The target is a bacterial DUF4280 domain-containing protein, possibly a single domain of a longer chain. Its site is a largely hydrophobic surface of strands and loops, and the design facing it is a 70-residue minibinder with three helices.

Target sequence: MAGKALTDQSSMQCPHGATISATGTSSLKAAGGTVLTATDSFSIAGCPFQLPTTPPTPSPCVQVVWIVPDIFTRAGAPTLSESSVGLCFAATGLPQGPVVVVNTQQSLSTR

Starting binder: SRSYKLKSAEDFVAALIKALKTSSSDEREEEIRDIIDEYVKQNPQQDPESLAKFKKKFIKAIAKLLAARE

Predicted starting complex, target first:
């Protein structure tokens, strides 16, 4: 079952609740936004995570890398959907968990 | 037998993508577990409890997403 396309209007968060912002560069449009690809820029702002070390070590998520297996891609472009798996990494290279996609139905309220 | 060079996040993700492309569904989860274990081994400065929690959540998420796709 195909999920909705991820766009620059989608709500995405790191596993710790920080907002992930994306810049879409493709020519594809969906739900009022530009469809994202695995090679687009993603930024993470304000991740509060600390490792449970002694003393606690700040370890905010800063990087997203997408896992897009070829077995699910037919058009040659690595476009992203709700079924895509992104990983959030700390600056140290620690993988901290998957991108959490919040349903985009809530992001386009007007008036 | 495992010649993974897992010095960076990019190498780690590349290894995961290759496993997802080339392994059968039965072997894929095992190879992914091996890649995560090797990444932990090659990065001993990381907190092992945090990496163990990541491994558990990631394998569950991948299995669920792959089952939903095919």
């Amino acid at each position: 079952m195909a999920g909705k396309a991820l766009t620059d209007q989608s709500s995405m968060q790191c596993p710790h609740g920080a907002t992930i912002s994306a810049t879409g560069t493709s020519s594809l449009k969906a739900a009022g936004g530009t469809v994202l690809t695995a090679t687009d820029s993603f930024s993470i702002a304000g991740c509060p995570f600390q490792l449970p070390t002694t003393p606690p070590t700040p370890s905010p998520c800063v990087q997203v890398v997408w896992i897009v297996p070829d077995i699910f891609t037919r058009a040659g472009a690595p476009t992203l959907s709700e079924s895509s798996v992104g990983l959030c990494f700390a600056a140290t290279g620690l993988p901290q968990g998957p991108v959490v996609v919040v349903n985009t139905q809530q992001s386009l309220s007007t008036r | 037998s495992r010649s993974y060079k897992l010095k960076s996040a990019e190498d780690f993700v590349a290894a995961l993508i290759k496993a997802l492309k080339t392994s059968s569904s039965d072997e894929r989860e095992e190879e992914i577990r091996d890649i995560i274990d090797e990444y932990v081994k090659q990065n001993p400065q990381q907190d092992p409890e945090s990496l163990a929690k990541f491994k558990k959540k990631f394998i569950k998420a991948i299995a669920k997403l792959l089952a939903a796709r095919e």

At the start, binder helix 1 lies against target Val65, Ile67 and Phe89, helix 2 meets target Gly93 and Pro95, and helix 3 reaches across target Val85, Leu87 and Pro95. All structures and binding outcomes here are computed, and none comes from measurement. Each mutant is made from the current lead, initially the starting binder, and compared with it.

## Mutant 1: positions 17 and 58

Ile17→Leu with Phe58→Leu appears to leave predicted binding about the same, so neither is kept. In helix 1, Leu17 extends the old contact with target Ile67 to Val68 and Pro69. In helix 3, the smaller Leu58 holds target Leu87 but releases Ile67 and Val85.

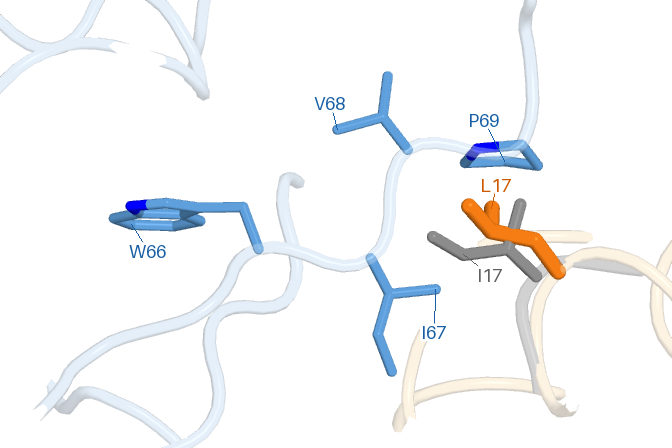
Ile17→Leu near target Ile67, Val68 and Pro69, with the old side chain gray, the new one orange and target residues blue. Dashes in these pictures mark polar contacts in a single prediction; the discussion ignores those that don't recur across predictions.

## Mutant 2: position 58

Phe58→Leu alone is likely on par with the current lead in predicted binding, and is not kept. Leu58 again touches only target Leu87, which suggests that the ring's wider reach is dispensable here. It also implies that Leu17 contributes little to the previous mutant.

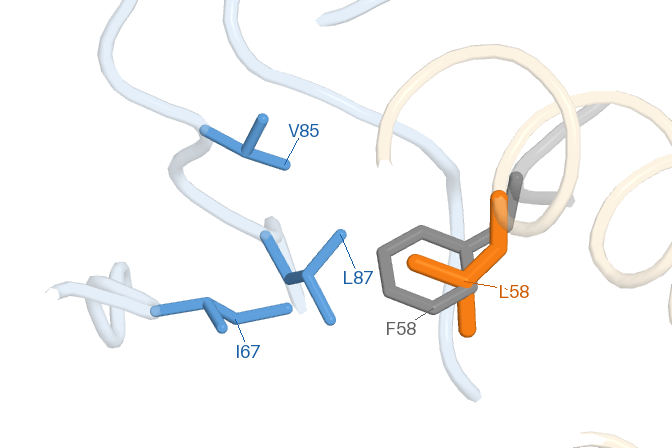
Phe58→Leu beside target Ile67, Val85 and Leu87.

## Mutant 3: position 43

In the modelled complex, the Asn43→Leu variant binds more favorably and becomes the current lead. Asn43, in the loop after helix 2, has no lasting target contact, whereas leucine settles against target Gly93 and Leu94. Binder Val40 and Asp47 also reach target Pro95 and Pro52, respectively. Covering this nonpolar patch plausibly outweighs the loss of binder Gln46's hydrogen bond to the target Thr92 backbone.

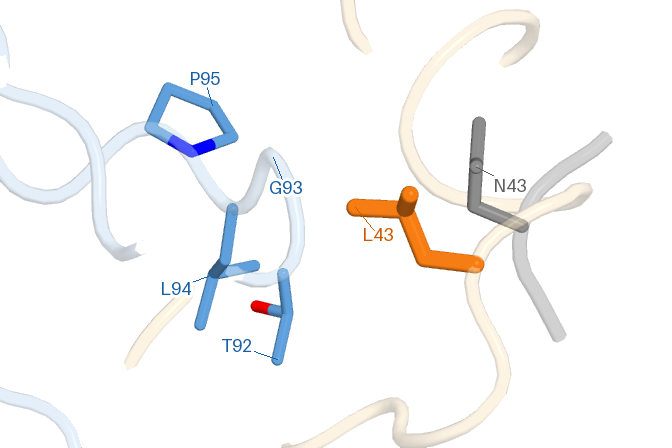
Asn43→Leu beside the target loop from Thr92 to Pro95.

## Mutant 4: positions 13 and 68

For the variant with Val13→Ile and Ala68→Leu, predicted affinity declines sharply, and both are discarded. Val13 in helix 1 touches target Val65, Ile67 and Phe89, but Ile13 retains only Val65. Leu68 in helix 3 loses alanine's faint contact with target Ser83. The binder shifts, and its Glu10 no longer hydrogen-bonds to target Gln63. Either larger side chain could be responsible.

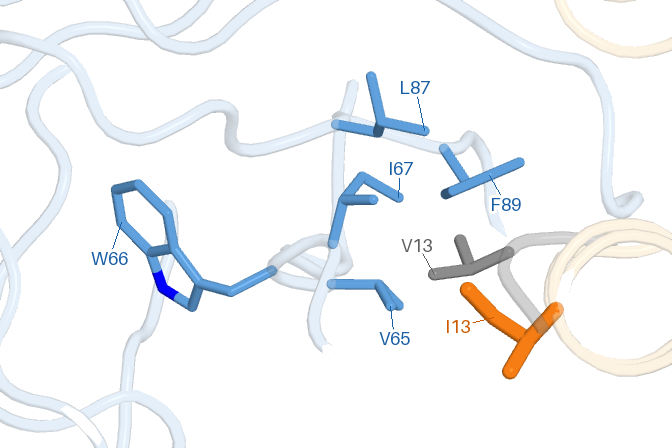
Val13→Ile among target Val65, Ile67, Leu87 and Phe89.

## Mutant 5: positions 9 and 70

Following Ala9→Pro and Glu70→Gln, the complex is predicted to be more stable, and both enter the current lead. Pro9 keeps alanine's contact with target Phe89 and adds Gln63. It sits at the start of helix 1, where proline's rigid ring is usually tolerated. Position 70 stays off the target but loses a negative charge, so the credit cannot be assigned to proline alone.

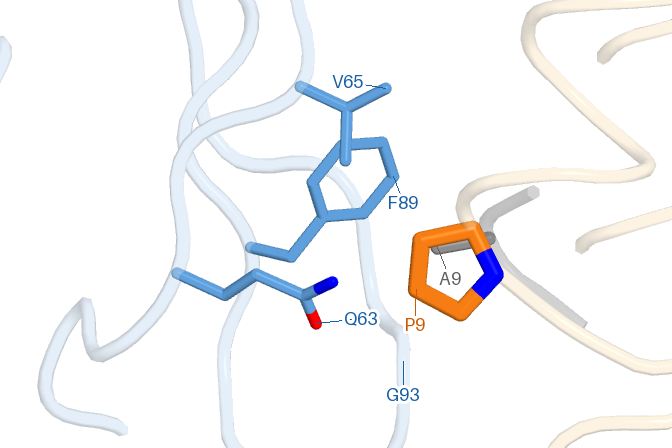
Ala9→Pro near target Gln63, Val65, Phe89 and Gly93.

## Mutant 6: positions 39 and 69

Between the variant with Tyr39→Trp and Arg69→Lys and the current lead, the better predicted binder is by far the lead, which stays. Trp39 in helix 2 preserves tyrosine's hydrogen bond to the target Gly93 backbone and its packing against Gly93 and Pro95. Lys69 in helix 3 gives up only a marginal contact with target Asp70. The contacts do not explain so large a decline.

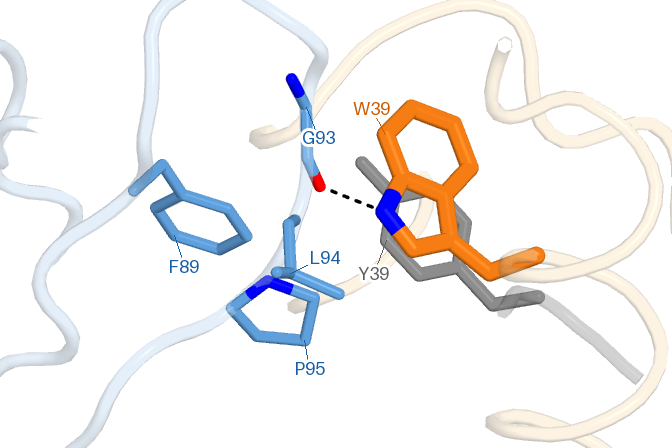
Tyr39→Trp beside target Phe89, Gly93, Leu94 and Pro95.

## Mutant 7: positions 61 and 62

Ala61→Val with Ile62→Val appears to impair predicted binding, and the pair is dropped. Val61 keeps target Pro98 but loses Val85, while Val62 loses isoleucine's light touch on target Ile67 and Val85. Binder Phe54 also leaves target Leu87. Valine branches next to the backbone and is a poor helix former, so the pair may unsettle helix 3.

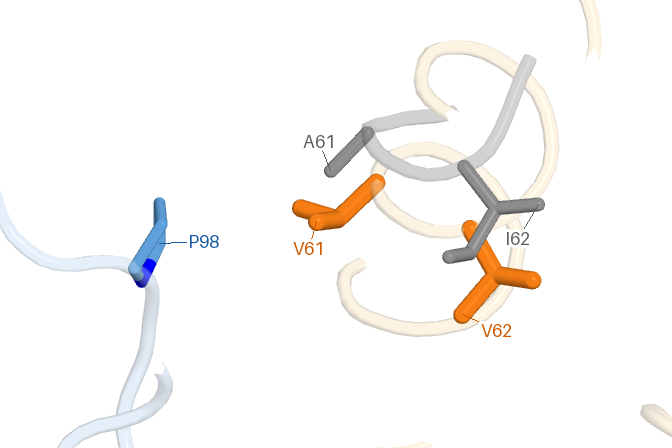
Ala61→Val and Ile62→Val with target Pro98, the old binder laid onto the new pose.

## Mutant 8: positions 44 and 68

Pro44→Asn with Ala68→Val likely gives a far poorer binder in the prediction, so the lead is unchanged. The loop loses Pro44's contact with target Thr92, and Val68 lacks alanine's backbone hydrogen bond to target Met1. The binder moves, separating its Val40 from target Pro95. A more flexible loop or a less stable end to helix 3 could account for this.

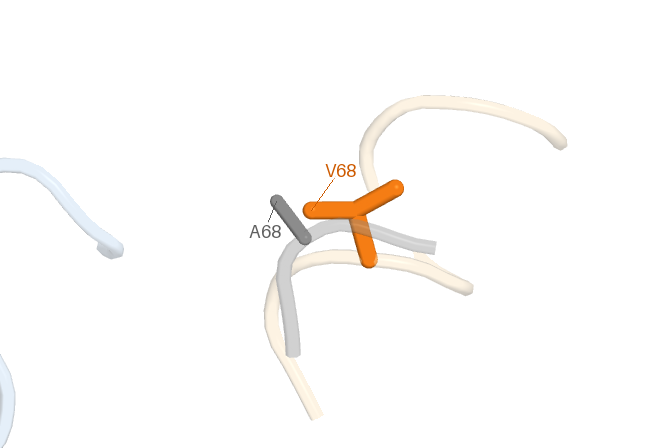
Ala68→Val with the old binder laid onto the new pose and no target residue close enough to draw.

## Mutant 9: positions 7 and 17

In the modelled complex, the variant with Lys7→Asn and Ile17→Gln binds more favorably, and it takes over as the current lead. Gln17 still lies against target Ile67, exchanges Pro69 for Val68, and hydrogen-bonds to the Val68 backbone. Neither isoleucine nor leucine has a side chain that can make this bond, making it a plausible source of the gain. Loop position 7 stays off the target, but its contribution is not tested separately.

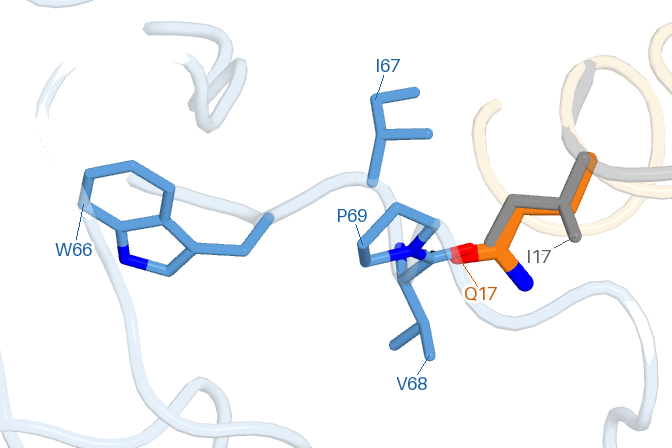
Ile17→Gln beside target Trp66, Ile67, Val68 and Pro69.

## Mutant 10: position 65

For the Leu65→Ile variant, predicted affinity declines, and leucine stays. Leu65 in helix 3 bridges target Pro69 and Val85, whereas isoleucine touches only Val85. The isomers are equal in size and similarly hydrophobic, so the cost probably comes from branching nearer the backbone, which alters both reach and helix preference.

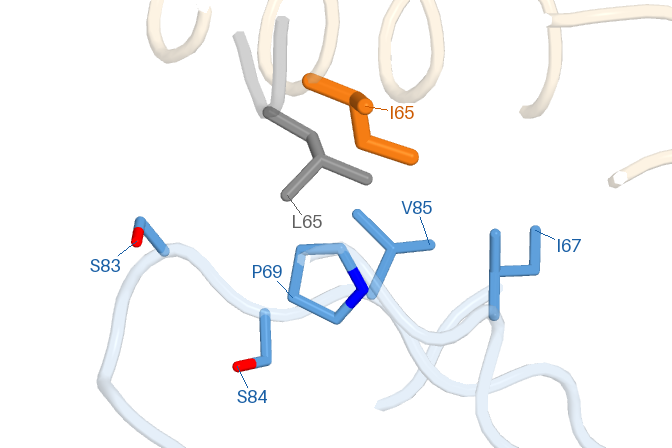
Leu65→Ile near target Ile67, Pro69, Ser83 and Val85.

## Mutant 11: positions 21 and 26

Following Lys21→Ala and Asp26→Gly, the complex is predicted to be less stable, and neither is retained. The original residues have no persistent target contacts, and Ala21 in helix 1 only grazes target Pro69. The contacts offer no explanation, although glycine might loosen helix 2.

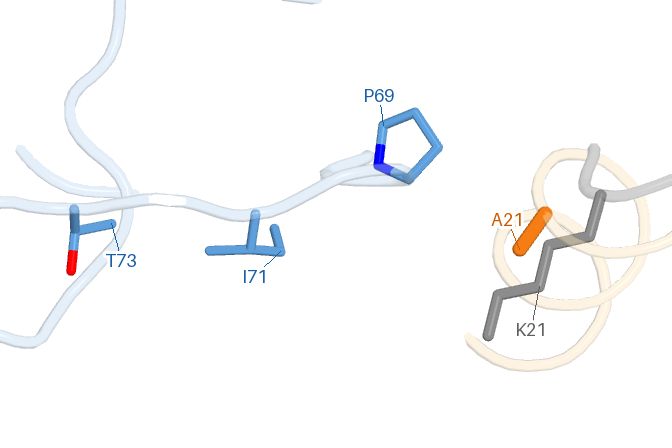
Lys21→Ala near target Pro69, Ile71 and Thr73.

## Mutant 12: positions 54 and 65

Between the variant with Phe54→Thr and Leu65→Ile and the current lead, the prediction strongly favors the lead, which is retained. Phe54 in helix 3 spans target Leu87, Pro95, Gln96 and Gly97, but the small, polar threonine reaches only Leu94 and Pro95. Ile65 trades target Pro69 for Ile67, and the binder changes position. The decline exceeds that of Leu65→Ile alone, suggesting an added cost from removing the ring.

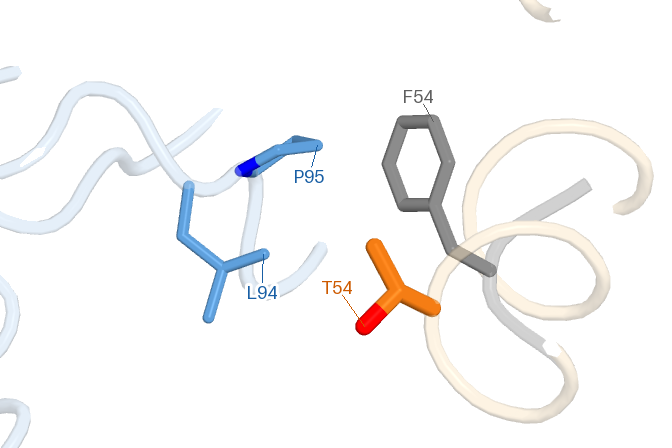
Phe54→Thr near target Leu94 and Pro95, the old binder laid onto the new pose.

## Mutant 13: positions 12 and 39

Phe12→Leu with Tyr39→Phe appears to impair predicted binding severely, and both are set aside. Leu12 in helix 1 keeps target Phe89 and Pro95. Phe39 retains target Pro95 but, lacking a hydroxyl, cannot hydrogen-bond to Gly93. The binder shifts, and its Gln17 bonds to the backbone of target Ile67 instead of Val68. The missing hydroxyl may matter, but so may the smaller side chain at position 12.

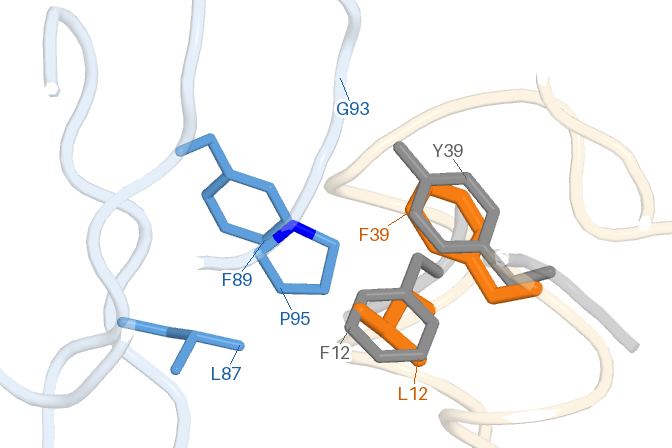
Tyr39→Phe and Phe12→Leu among target Leu87, Phe89, Gly93 and Pro95.

## Mutant 14: positions 58 and 61

Phe58→Met with Ala61→Leu likely yields a far poorer binder in the prediction, and is not carried forward. Met58 keeps target Leu87 but exchanges Ile67 and Val85 for Pro95. Leu61 adds target Leu87 and Pro98 to Val85, while binder Val40 and Asp47 lose their target contacts. Since Leu58 is tolerated in an earlier background, crowding at position 61 is a reasonable but unproven explanation.

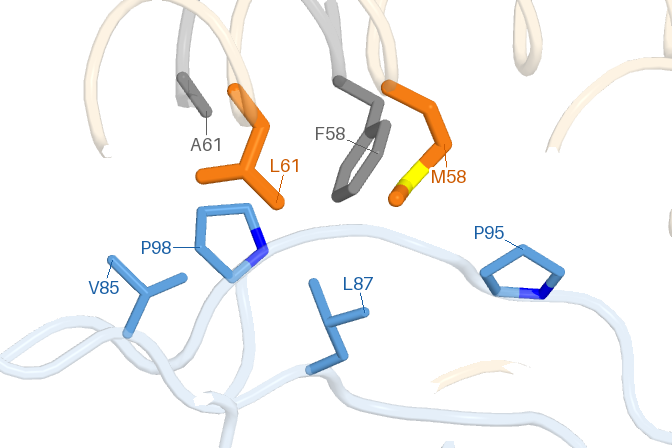
Phe58→Met and Ala61→Leu near target Val85, Leu87, Pro95 and Pro98, the old binder laid onto the new pose.

## Mutant 15: positions 54 and 61

In the modelled complex, the variant with Phe54→Thr and Ala61→Leu binds far less favorably, leaving the lead in place. Thr54 touches only target Leu94, and Leu61 moves from target Val85 to Leu87 and Pro98. Binder Val40, Gln45 and Asp47 also lose target contacts. Added bulk at position 61 apparently cannot replace the ring at 54, and may itself be harmful.

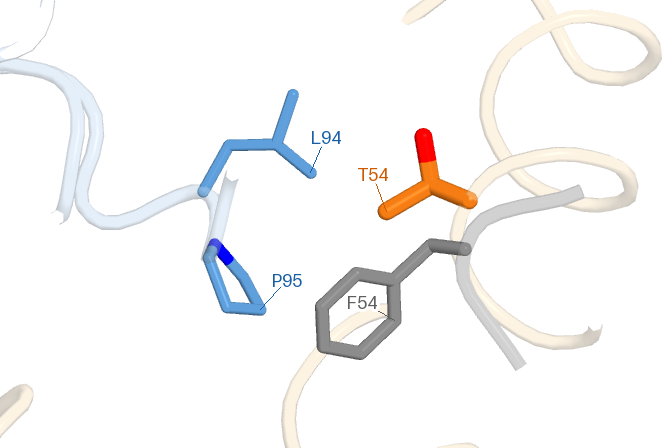
Phe54→Thr beside target Leu94 and Pro95, the old binder laid onto the new pose.

## Mutant 16: positions 39 and 68

For the variant with Tyr39→Glu and Ala68→Val, predicted affinity falls steeply, and neither is adopted. Glu39 retains target Pro95 but loses both the packing and the hydrogen bond at Gly93. Its carboxylate cannot donate to a backbone carbonyl and is poorly suited to nonpolar surroundings. Val68 loses alanine's slight contact with target Ser83 and may share the cost.

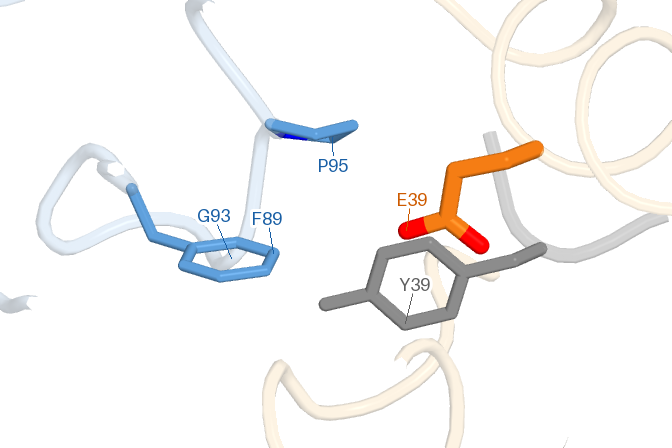
Tyr39→Glu near target Phe89, Gly93 and Pro95.

## Final design and target preferences

The best design is mutant 9, which carries Lys7→Asn, Ala9→Pro, Ile17→Gln, Asn43→Leu and Glu70→Gln. It is predicted to bind far better than the starting binder, and its interface is modelled with confidence.

Final binder: SRSYKLNSPEDFVAALQKALKTSSSDEREEEIRDIIDEYVKQLPQQDPESLAKFKKKFIKAIAKLLAARQ

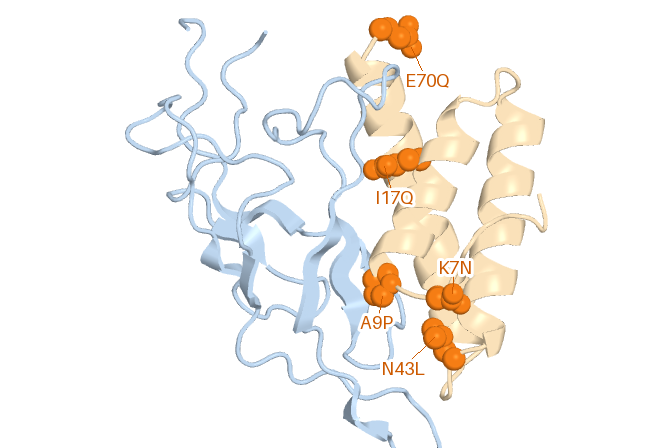
The final complex, with the target pale blue, the binder pale orange and side chains that differ from the start as orange spheres.

The predictions favor hydrophobic coverage with polar groups that meet the target backbone. In binder helix 1, this means Pro9, Phe12 and Val13 around target Phe89, Glu10 bonding to target Gln63, and Gln17 bonding to target Val68. Binder Tyr39 supplies both a ring and a hydrogen bond at target Gly93 and Pro95, while nonpolar Leu43 covers target Leu94. In helix 3, the predictions favor aromatic Phe54 over target Leu87 and Pro95, small Ala61 beside target Val85, and Leu65 between target Val85 and Pro69. Binder position 58 accepts phenylalanine or leucine, at least in the starting design.

The predictions disfavor isoleucine at binder position 65 and, more tentatively, replacing Tyr39, shrinking Phe54, or enlarging Ala61 or Ala68, changes tested only in pairs. Preserving contacts is not sufficient either, since Trp39 keeps those of tyrosine in a mutant with far poorer predicted binding.